Fitting a minibinder to a Streptomyces CdiI domain protein

A site made largely of loops poses a chemical problem: its exposed polar groups are already satisfied by water, and a binder has to replace those hydrogen bonds while finding nonpolar surface to cover. The target here, a CdiI immunity protein domain-containing protein from Streptomyces, offered such a site, with loops and neighbouring helices mixing hydroxyl, charged and aromatic side chains.

Target sequence: MTGRDMSDRDMSDRELIEMVRDRTGMFGLNGSYYPTAMFLTGLDLGTSGRLLDGFREWLLARKGEESSFTWMLLVIEDAFPGTGPRHWASLTESQQQSAVDHLFDLLIAFLVERQPAGR

Starting minibinder, 93 residues: PRRSPRRRRRLRRERRRLLRRMERYLGPGQFSPDFLRNPARARADLEELIRQWAEDRREAAGGSPSPEDAAAIAELRRLKREFDRLYERLIAA

The predicted pose of the binder on its target:
Amino acid sequence: MTGRDMSDRDMSDRELIEMVRDRTGMFGLNGSYYPTAMFLTGLDLGTSGRLLDGFREWLLARKGEESSFTWMLLVIEDAFPGTGPRHWASLTESQQQSAVDHLFDLLIAFLVERQPAGR
Amino acid sequence: PRRSPRRRRRLRRERRRLLRRMERYLGPGQFSPDFLRNPARARADLEELIRQWAEDRREAAGGSPSPEDAAAIAELRRLKREFDRLYERLIAA
Repeated sequence: MTGRDMSDRDMSDRELIEMVRDRTGMFGLNGSYYPTAMFLTGLDLGTSGRLLDGFREWLLARKGEESSFTWMLLVIEDAFPGTGPRHWASLTESQQQSAVDHLFDLLIAFLVERQPAGR
Repeated sequence: PRRSPRRRRRLRRERRRLLRRMERYLGPGQFSPDFLRNPARARADLEELIRQWAEDRREAAGGSPSPEDAAAIAELRRLKREFDRLYERLIAA
């Protein structure tokens, strides 16, 4: 086993997201919510919509009711339960950092549930 | 009264255009592509979003919105009234 051979292993979507979370600065992410959400949208486009497929529906199931909002707003509602829907620009820097952490927690939980068997 | 599919499609397009105008104040990325598929839910969700946005702007300004924010709130309310009027026409159509 050498570093020369490491590239052949496929990275799961969960592993990809964990790698991004561990190295946010490498991707230009600074804890602001909208840039993080846009990065994930771009990553999803790069996987032809596979990465986030089902995520909005999963968030709606957690909420327990219908909603017309994007997954981005649904994540904020989940992060700050008991408040109304809030635009991420209305959050303080500390609140945005909390929302980003929550976004990664939710996304990883979703991806784990999507890949239950052996992976 | 029963309604033509063409009239319903036109009313939905008009509501979508109003939504895009409101988005210029509220910010990008809030409305899913499916936002208008449940017209009653869309009406309720949008009302709550505008109310919360206006409250946040007042709070940030110490209780009274700036003149710029007051104008934005007024315009959002005007657009929301038209959005709701078109919904009433949609359910009647």

The binder met the target with the end of its first helix, the following loop and its second helix. All structures and effects on binding described here were predicted by computer, and none was measured. Each mutant was made from the best design so far and compared with it.

The first mutant, D45H/L49W, altered the second helix. Binder Asp45 hydrogen-bonded to the backbone and side chain of target Ser68 and lay against Phe69, while binder Leu49 rested on target Pro85. Computed binding went down, and the binder could no longer be placed reliably. Two bulkier side chains may have crowded the interface, but their effects could not be separated.

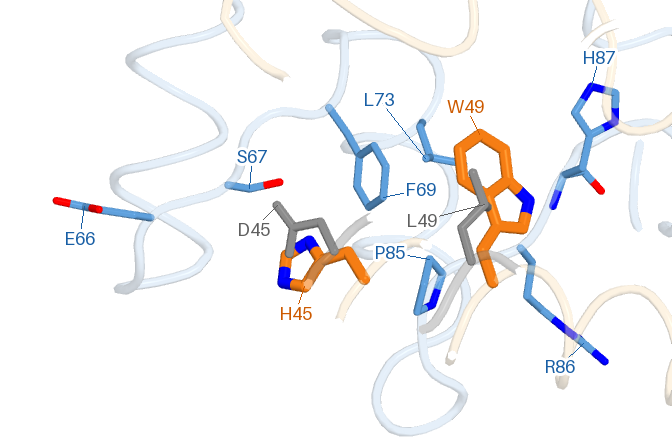
D45H/L49W is shown with old side chains in gray, new ones in orange and target residues, including Phe69, Leu73 and Pro85, in blue. Only one of the repeated predictions is pictured each time, with dashes for its possible hydrogen bonds; the text goes by what most predictions agree on, which may be fewer bonds.

R41L replaced an arginine of the second helix that lay against target Glu66. This mutant ranked lower than the starting design, and its bound arrangement was uncertain. A positive side chain probably suited the neighbouring carboxylate better than a shorter hydrocarbon did.

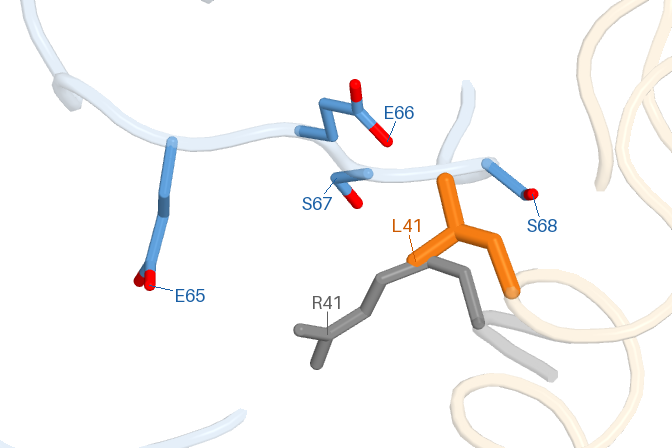
R41L is shown beside target Glu65, Glu66, Ser67 and Ser68.

L26G/A42K made a change in each of the two helices. Binder Leu26 hydrogen-bonded through its backbone to target His87, and binder Ala42 only grazed target Ser68. The pair lowered computed binding and left no dependable model of the complex. Glycine could have loosened the helix end, or lysine could have been too long for its place.

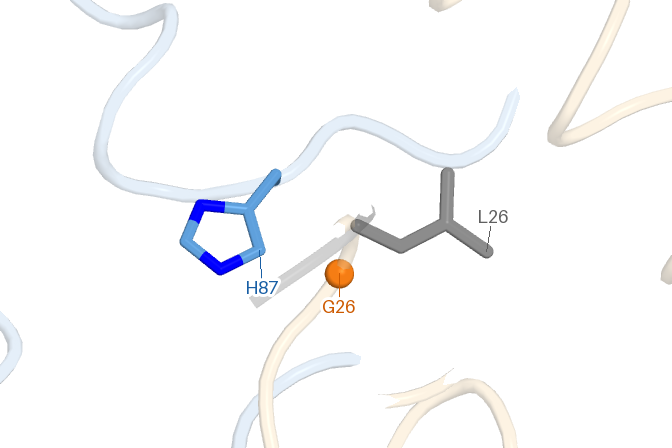
L26G is overlaid on the earlier design's pose, next to target His87.

In S32W/D45H, both changes fell on partners of target Ser68. Binder Ser32, in the loop, bonded to that residue's backbone through both its own backbone and its hydroxyl, alongside the bonds from binder Asp45. The mutant ranked lower, with no trustworthy placement on the target. Large rings plausibly disturbed a network built from short polar groups.

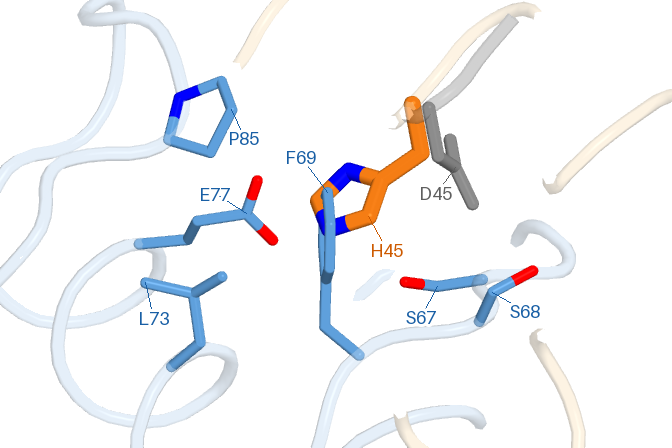
D45H is overlaid on the earlier pose among target residues including Ser68, Phe69 and Leu73.

L26R/D45S put arginine at the position whose backbone bonded to target His87, and serine in place of the aspartate that held target Ser68. Computed binding fell, and the new contacts could not be read with confidence. Serine may have lacked the reach and charge of aspartate, although the arginine could also have been responsible.

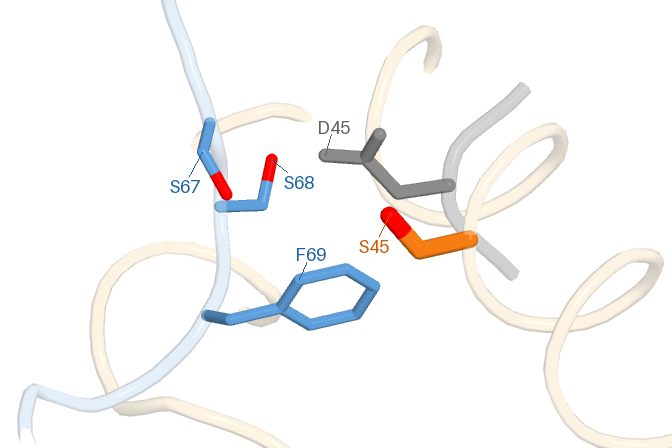
D45S is superimposed on the earlier pose with target Ser67, Ser68 and Phe69.

Next came Q30M/D56F. Binder Gln30 shared a backbone hydrogen bond with target Thr70 and touched His87 and Trp88, while binder Asp56, on the second helix, formed a salt bridge with target Arg86 and touched Ser90. The mutant ranked lower and had no well-defined binding position. Removing the charge pair was a plausible cause, though it was not tested alone.

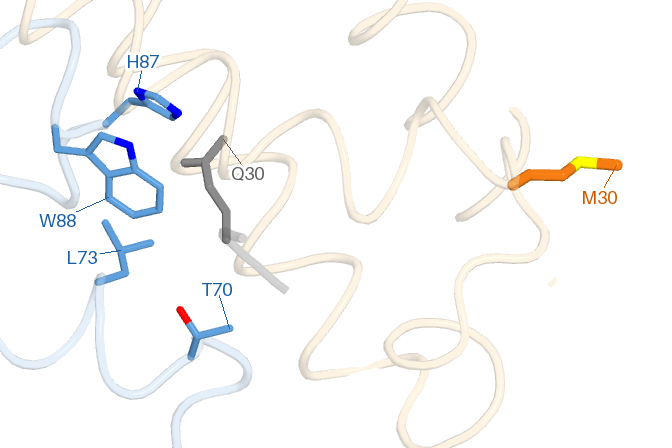
Q30M is superimposed on the earlier pose with target Thr70, Leu73, His87 and Trp88.

L26A shortened the first-helix residue whose backbone bonded to target His87. Computed binding stayed about level, and the starting design was retained. Alanine made the same bond, so the leucine side chain seemed to contribute little. The earlier mutants at this position had therefore probably suffered from glycine or arginine in particular, or from their accompanying changes.

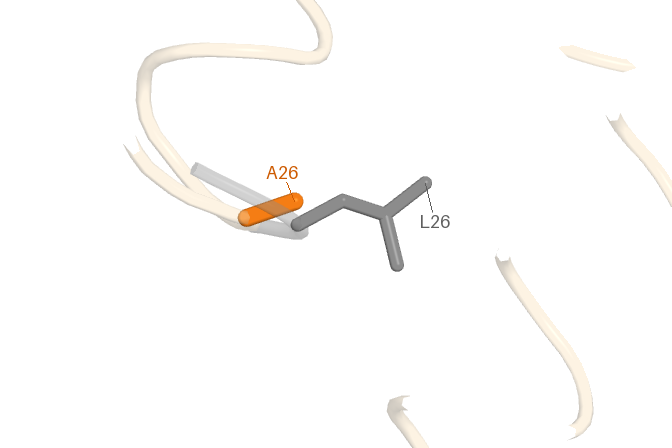
L26A is shown with no target residue near enough to be drawn.

E48K/D56S removed two acids from the second helix: Glu48, which lay on target Pro85, and Asp56, the partner of target Arg86. Computed binding dropped, and no reliable complex emerged. Making this face more positive likely suited the nearby target arginine poorly.

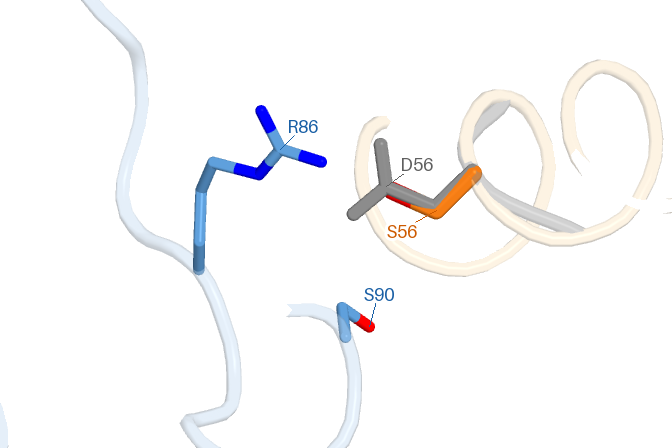
D56S is laid onto the earlier pose beside target Arg86 and Ser90.

F35L/D45P changed a loop phenylalanine that leaned on target Ser68, together with the aspartate bonded to that serine. It ranked lower, and its position on the target was unresolved. Proline offers no carboxylate and tends to break helices, making it the likelier culprit, but the leucine could not be cleared.

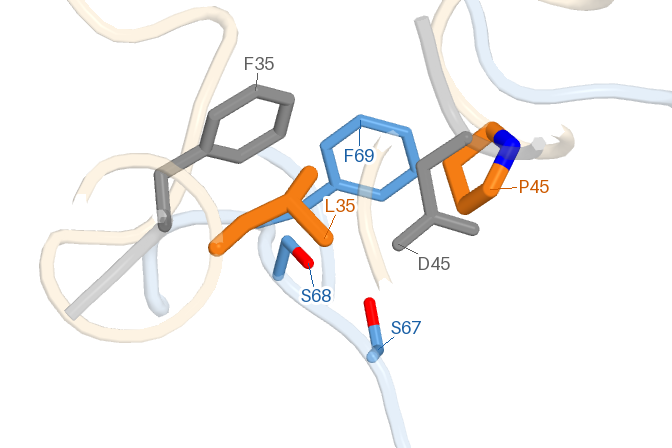
F35L/D45P is laid onto the earlier pose with target Ser67, Ser68 and Phe69.

F35S exchanged that same phenylalanine, against target Ser68, for a small polar residue. Computed binding went up sharply, and this mutant became the best design so far. Binder Ser35 still touched target Ser68, while binder Pro28 lost its contact with target Tyr34. These contacts did not explain so large a gain. Perhaps the smaller side chain let the loop settle more comfortably against a polar surface.

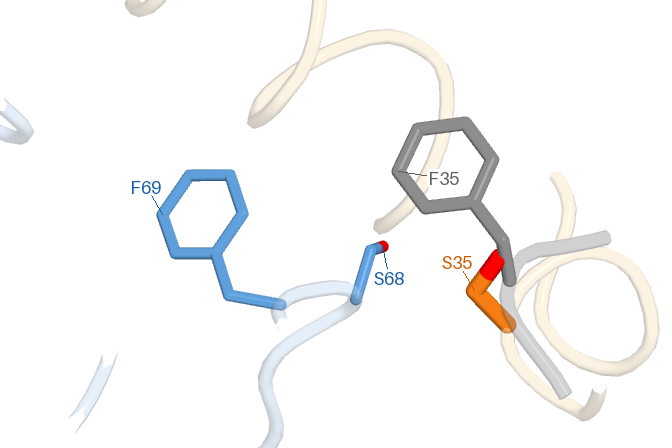
F35S is shown next to target Ser68 and Phe69.

With Ser35 in place, L49I/D56H revisited the second helix. Binder Leu49 touched target Pro85, and binder Asp56 now hydrogen-bonded to target Ser90 as well as pairing with Arg86. The mutant ranked lower. The isoleucine reached target Phe69 in addition to Pro85, but the histidine merely rested on Ser90, without the salt bridge or hydrogen bond. Those polar losses probably outweighed any added packing.

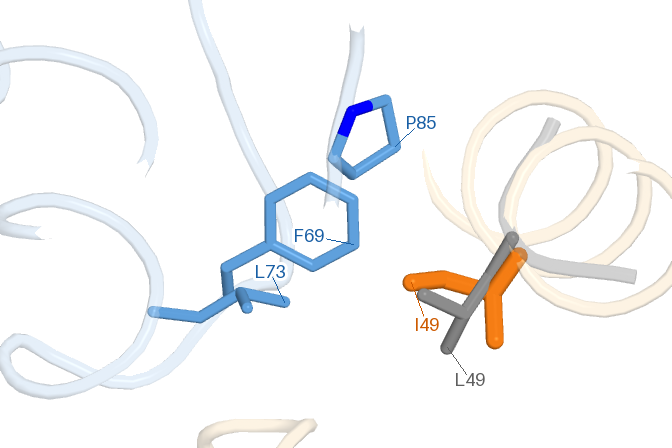
L49I is shown with target Phe69, Leu73 and Pro85.

R16L/S35F changed a first-helix arginine that had no lasting target contact and returned phenylalanine to the position where serine touched target Ser68. Computed binding went down. Binder Leu16 made no stable contact either, and binder Phe35 again lay on target Ser68. Given the effect of F35S alone, its reversal was the likely cause.

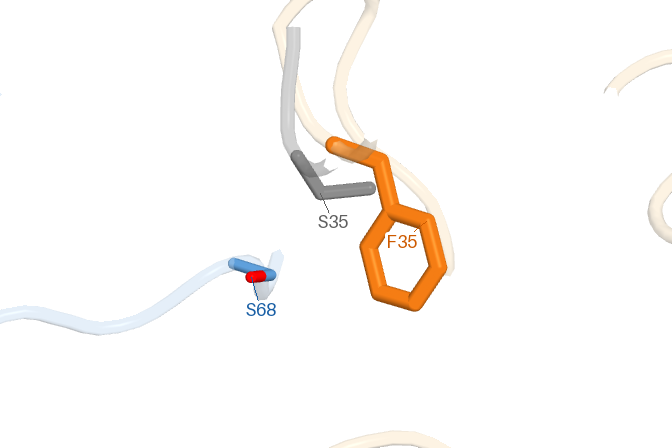
S35F is shown beside target Ser68.

Q30L/Q52G replaced two glutamines. Binder Gln30 bonded to the backbone of target Thr70 and at this stage touched Leu73 and His87, while binder Gln52, on the second helix, skimmed the target loop from Thr83 to Arg86. The mutant ranked higher, and both changes were carried forward. Leucine kept the backbone bond but not the packing, and glycine had no regular partner. Elsewhere, binder Pro28 regained target Tyr34 and formed a backbone hydrogen bond to His87, binder Leu49 reached target Arg86, and binder Asp45 lost its packing against target Ser68. The benefit may thus have come from a resettling of neighbours, and neither change could be credited alone.

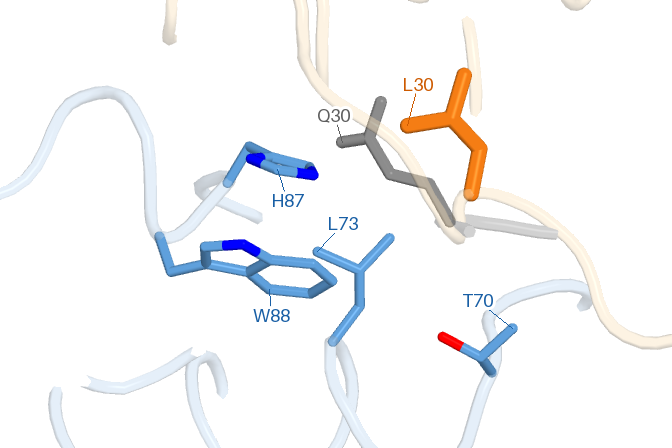
Q30L is shown among target Thr70, Leu73, His87 and Trp88.

D56W put a large aromatic residue in place of the aspartate paired with target Arg86. Relative to the best design so far, computed binding declined. Tryptophan lay against target Ala89 and Ser90, but the salt bridge was gone. Binder Leu49 also lost target Arg86, while binder Asp45 recovered its packing on target Ser68. This single change suggested that charge pairing mattered more than covered surface at position 56, in line with the mutants containing phenylalanine, serine or histidine there.

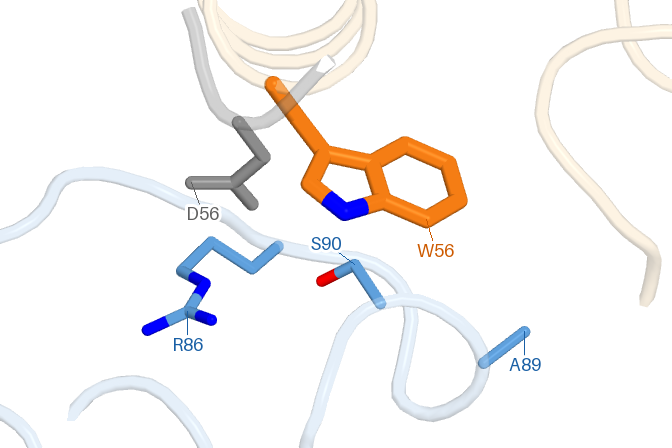
D56W is shown with target Arg86, Ala89 and Ser90.

N38L changed a loop asparagine that hydrogen-bonded to target Glu66. The ranking was essentially unchanged, and the leucine was not adopted. It touched the glutamate without bonding to it, and binder Ala42 lost a backbone hydrogen bond to target Ser68. Either these bonds were worth little, as is common near solvent, or the new packing made up for them.

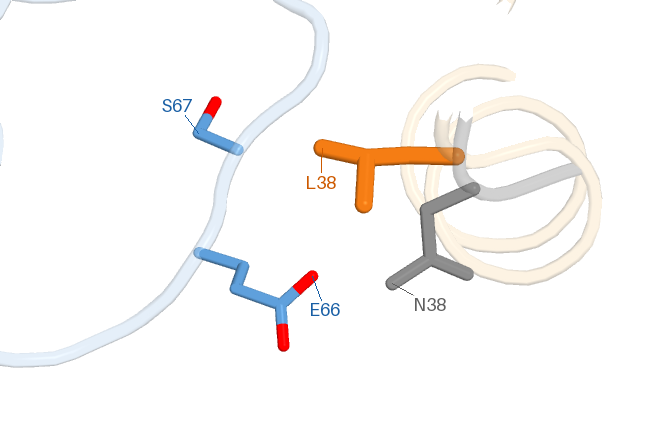
N38L is shown near target Glu66 and Ser67.

F31Q/S32I altered adjacent loop residues. Binder Phe31 lay on target Ser68 and Phe69, and binder Ser32 touched target Arg56 and paired backbone to backbone with Ser68. This mutant ranked lower. The glutamine made only glancing contact, the isoleucine made none that persisted, and the binder shifted. Its residues 28 to 30 lost their backbone bonds to target His87 and Thr70, while its second helix picked up contacts with target Leu73, Arg86 and Ala89. One or both original side chains probably held the loop in register.

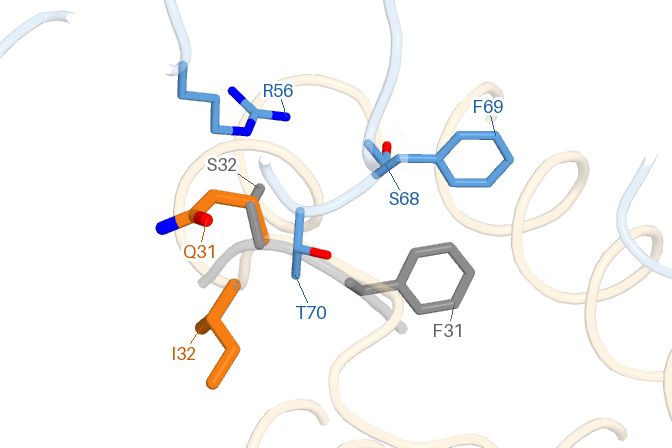
F31Q/S32I is shown with target Arg56, Ser68, Phe69 and Thr70.

G29L/G52Q gave side chains to two glycines. Binder Gly29, in the loop, bonded through its backbone to target Thr70, whereas binder Gly52 had no consistent contact. Computed binding rose, and both changes were kept. Leucine preserved the backbone bond and packed against target Met38 and Trp88, nonpolar partners well suited to it. The restored glutamine bonded to the backbone of target Gly84 and lay against that residue and Arg86. Binder Pro28 meanwhile moved its packing from target Tyr34 to His87. Either new side chain, or both, could have supplied the gain.

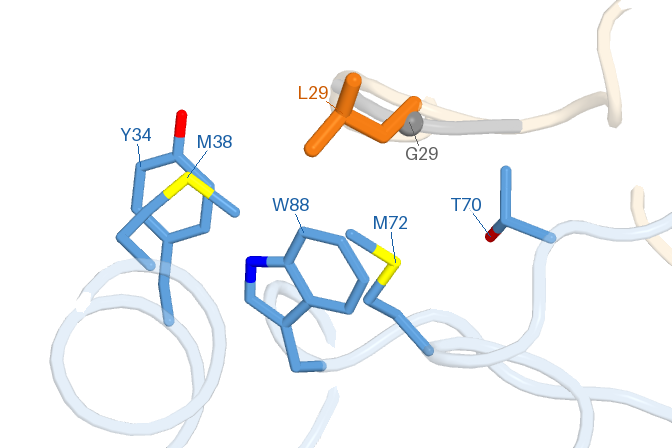
G29L is shown among target Tyr34, Met38, Thr70, Met72 and Trp88.

This mutant was the best design overall. With glutamine back at position 52, it differed from the start only by G29L/Q30L/F35S, all in the loop. It ranked far higher than the starting design, and its interface was predicted with confidence.

Final sequence: PRRSPRRRRRLRRERRRLLRRMERYLGPLLFSPDSLRNPARARADLEELIRQWAEDRREAAGGSPSPEDAAAIAELRRLKREFDRLYERLIAA

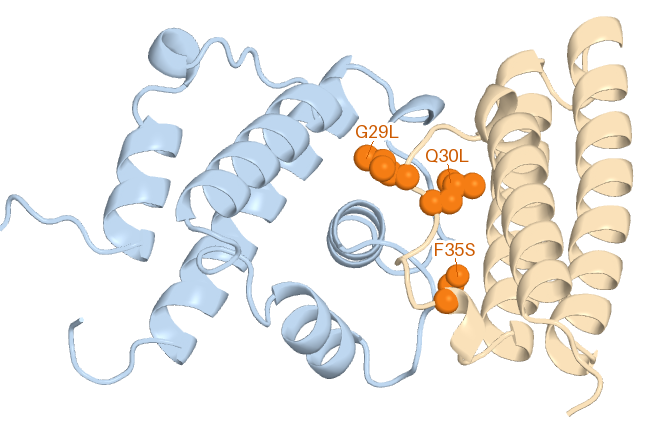
The whole final complex is shown with the target in pale blue, the binder in pale orange and the side chains of G29L/Q30L/F35S as orange spheres.

The predictions favored a binder loop whose backbone hydrogen-bonded to target Ser68, Thr70 and His87. Within that loop, the clearest preference was for small, polar serine over phenylalanine at position 35. The best loop also had leucine at 29 against target Met38 and Trp88, leucine at 30, an aromatic ring at 31 and serine at 32, although these were tested only in paired changes. Binder positions 26 and 38 tolerated alanine and leucine, respectively.

On the second helix, the predictions favored complementary charges: binder Arg41 beside target Glu66, and binder Asp56 paired with target Arg86. Less direct evidence supported aspartate at 45 for target Ser68, glutamate at 48 and leucine at 49 over target Pro85, and glutamine at 52 for the backbone of target Gly84. The changes to avoid, as modelled, were hydrophobic replacements at 41 or 56, combinations that removed binder Asp45, and changes that pulled the loop away from its backbone partners.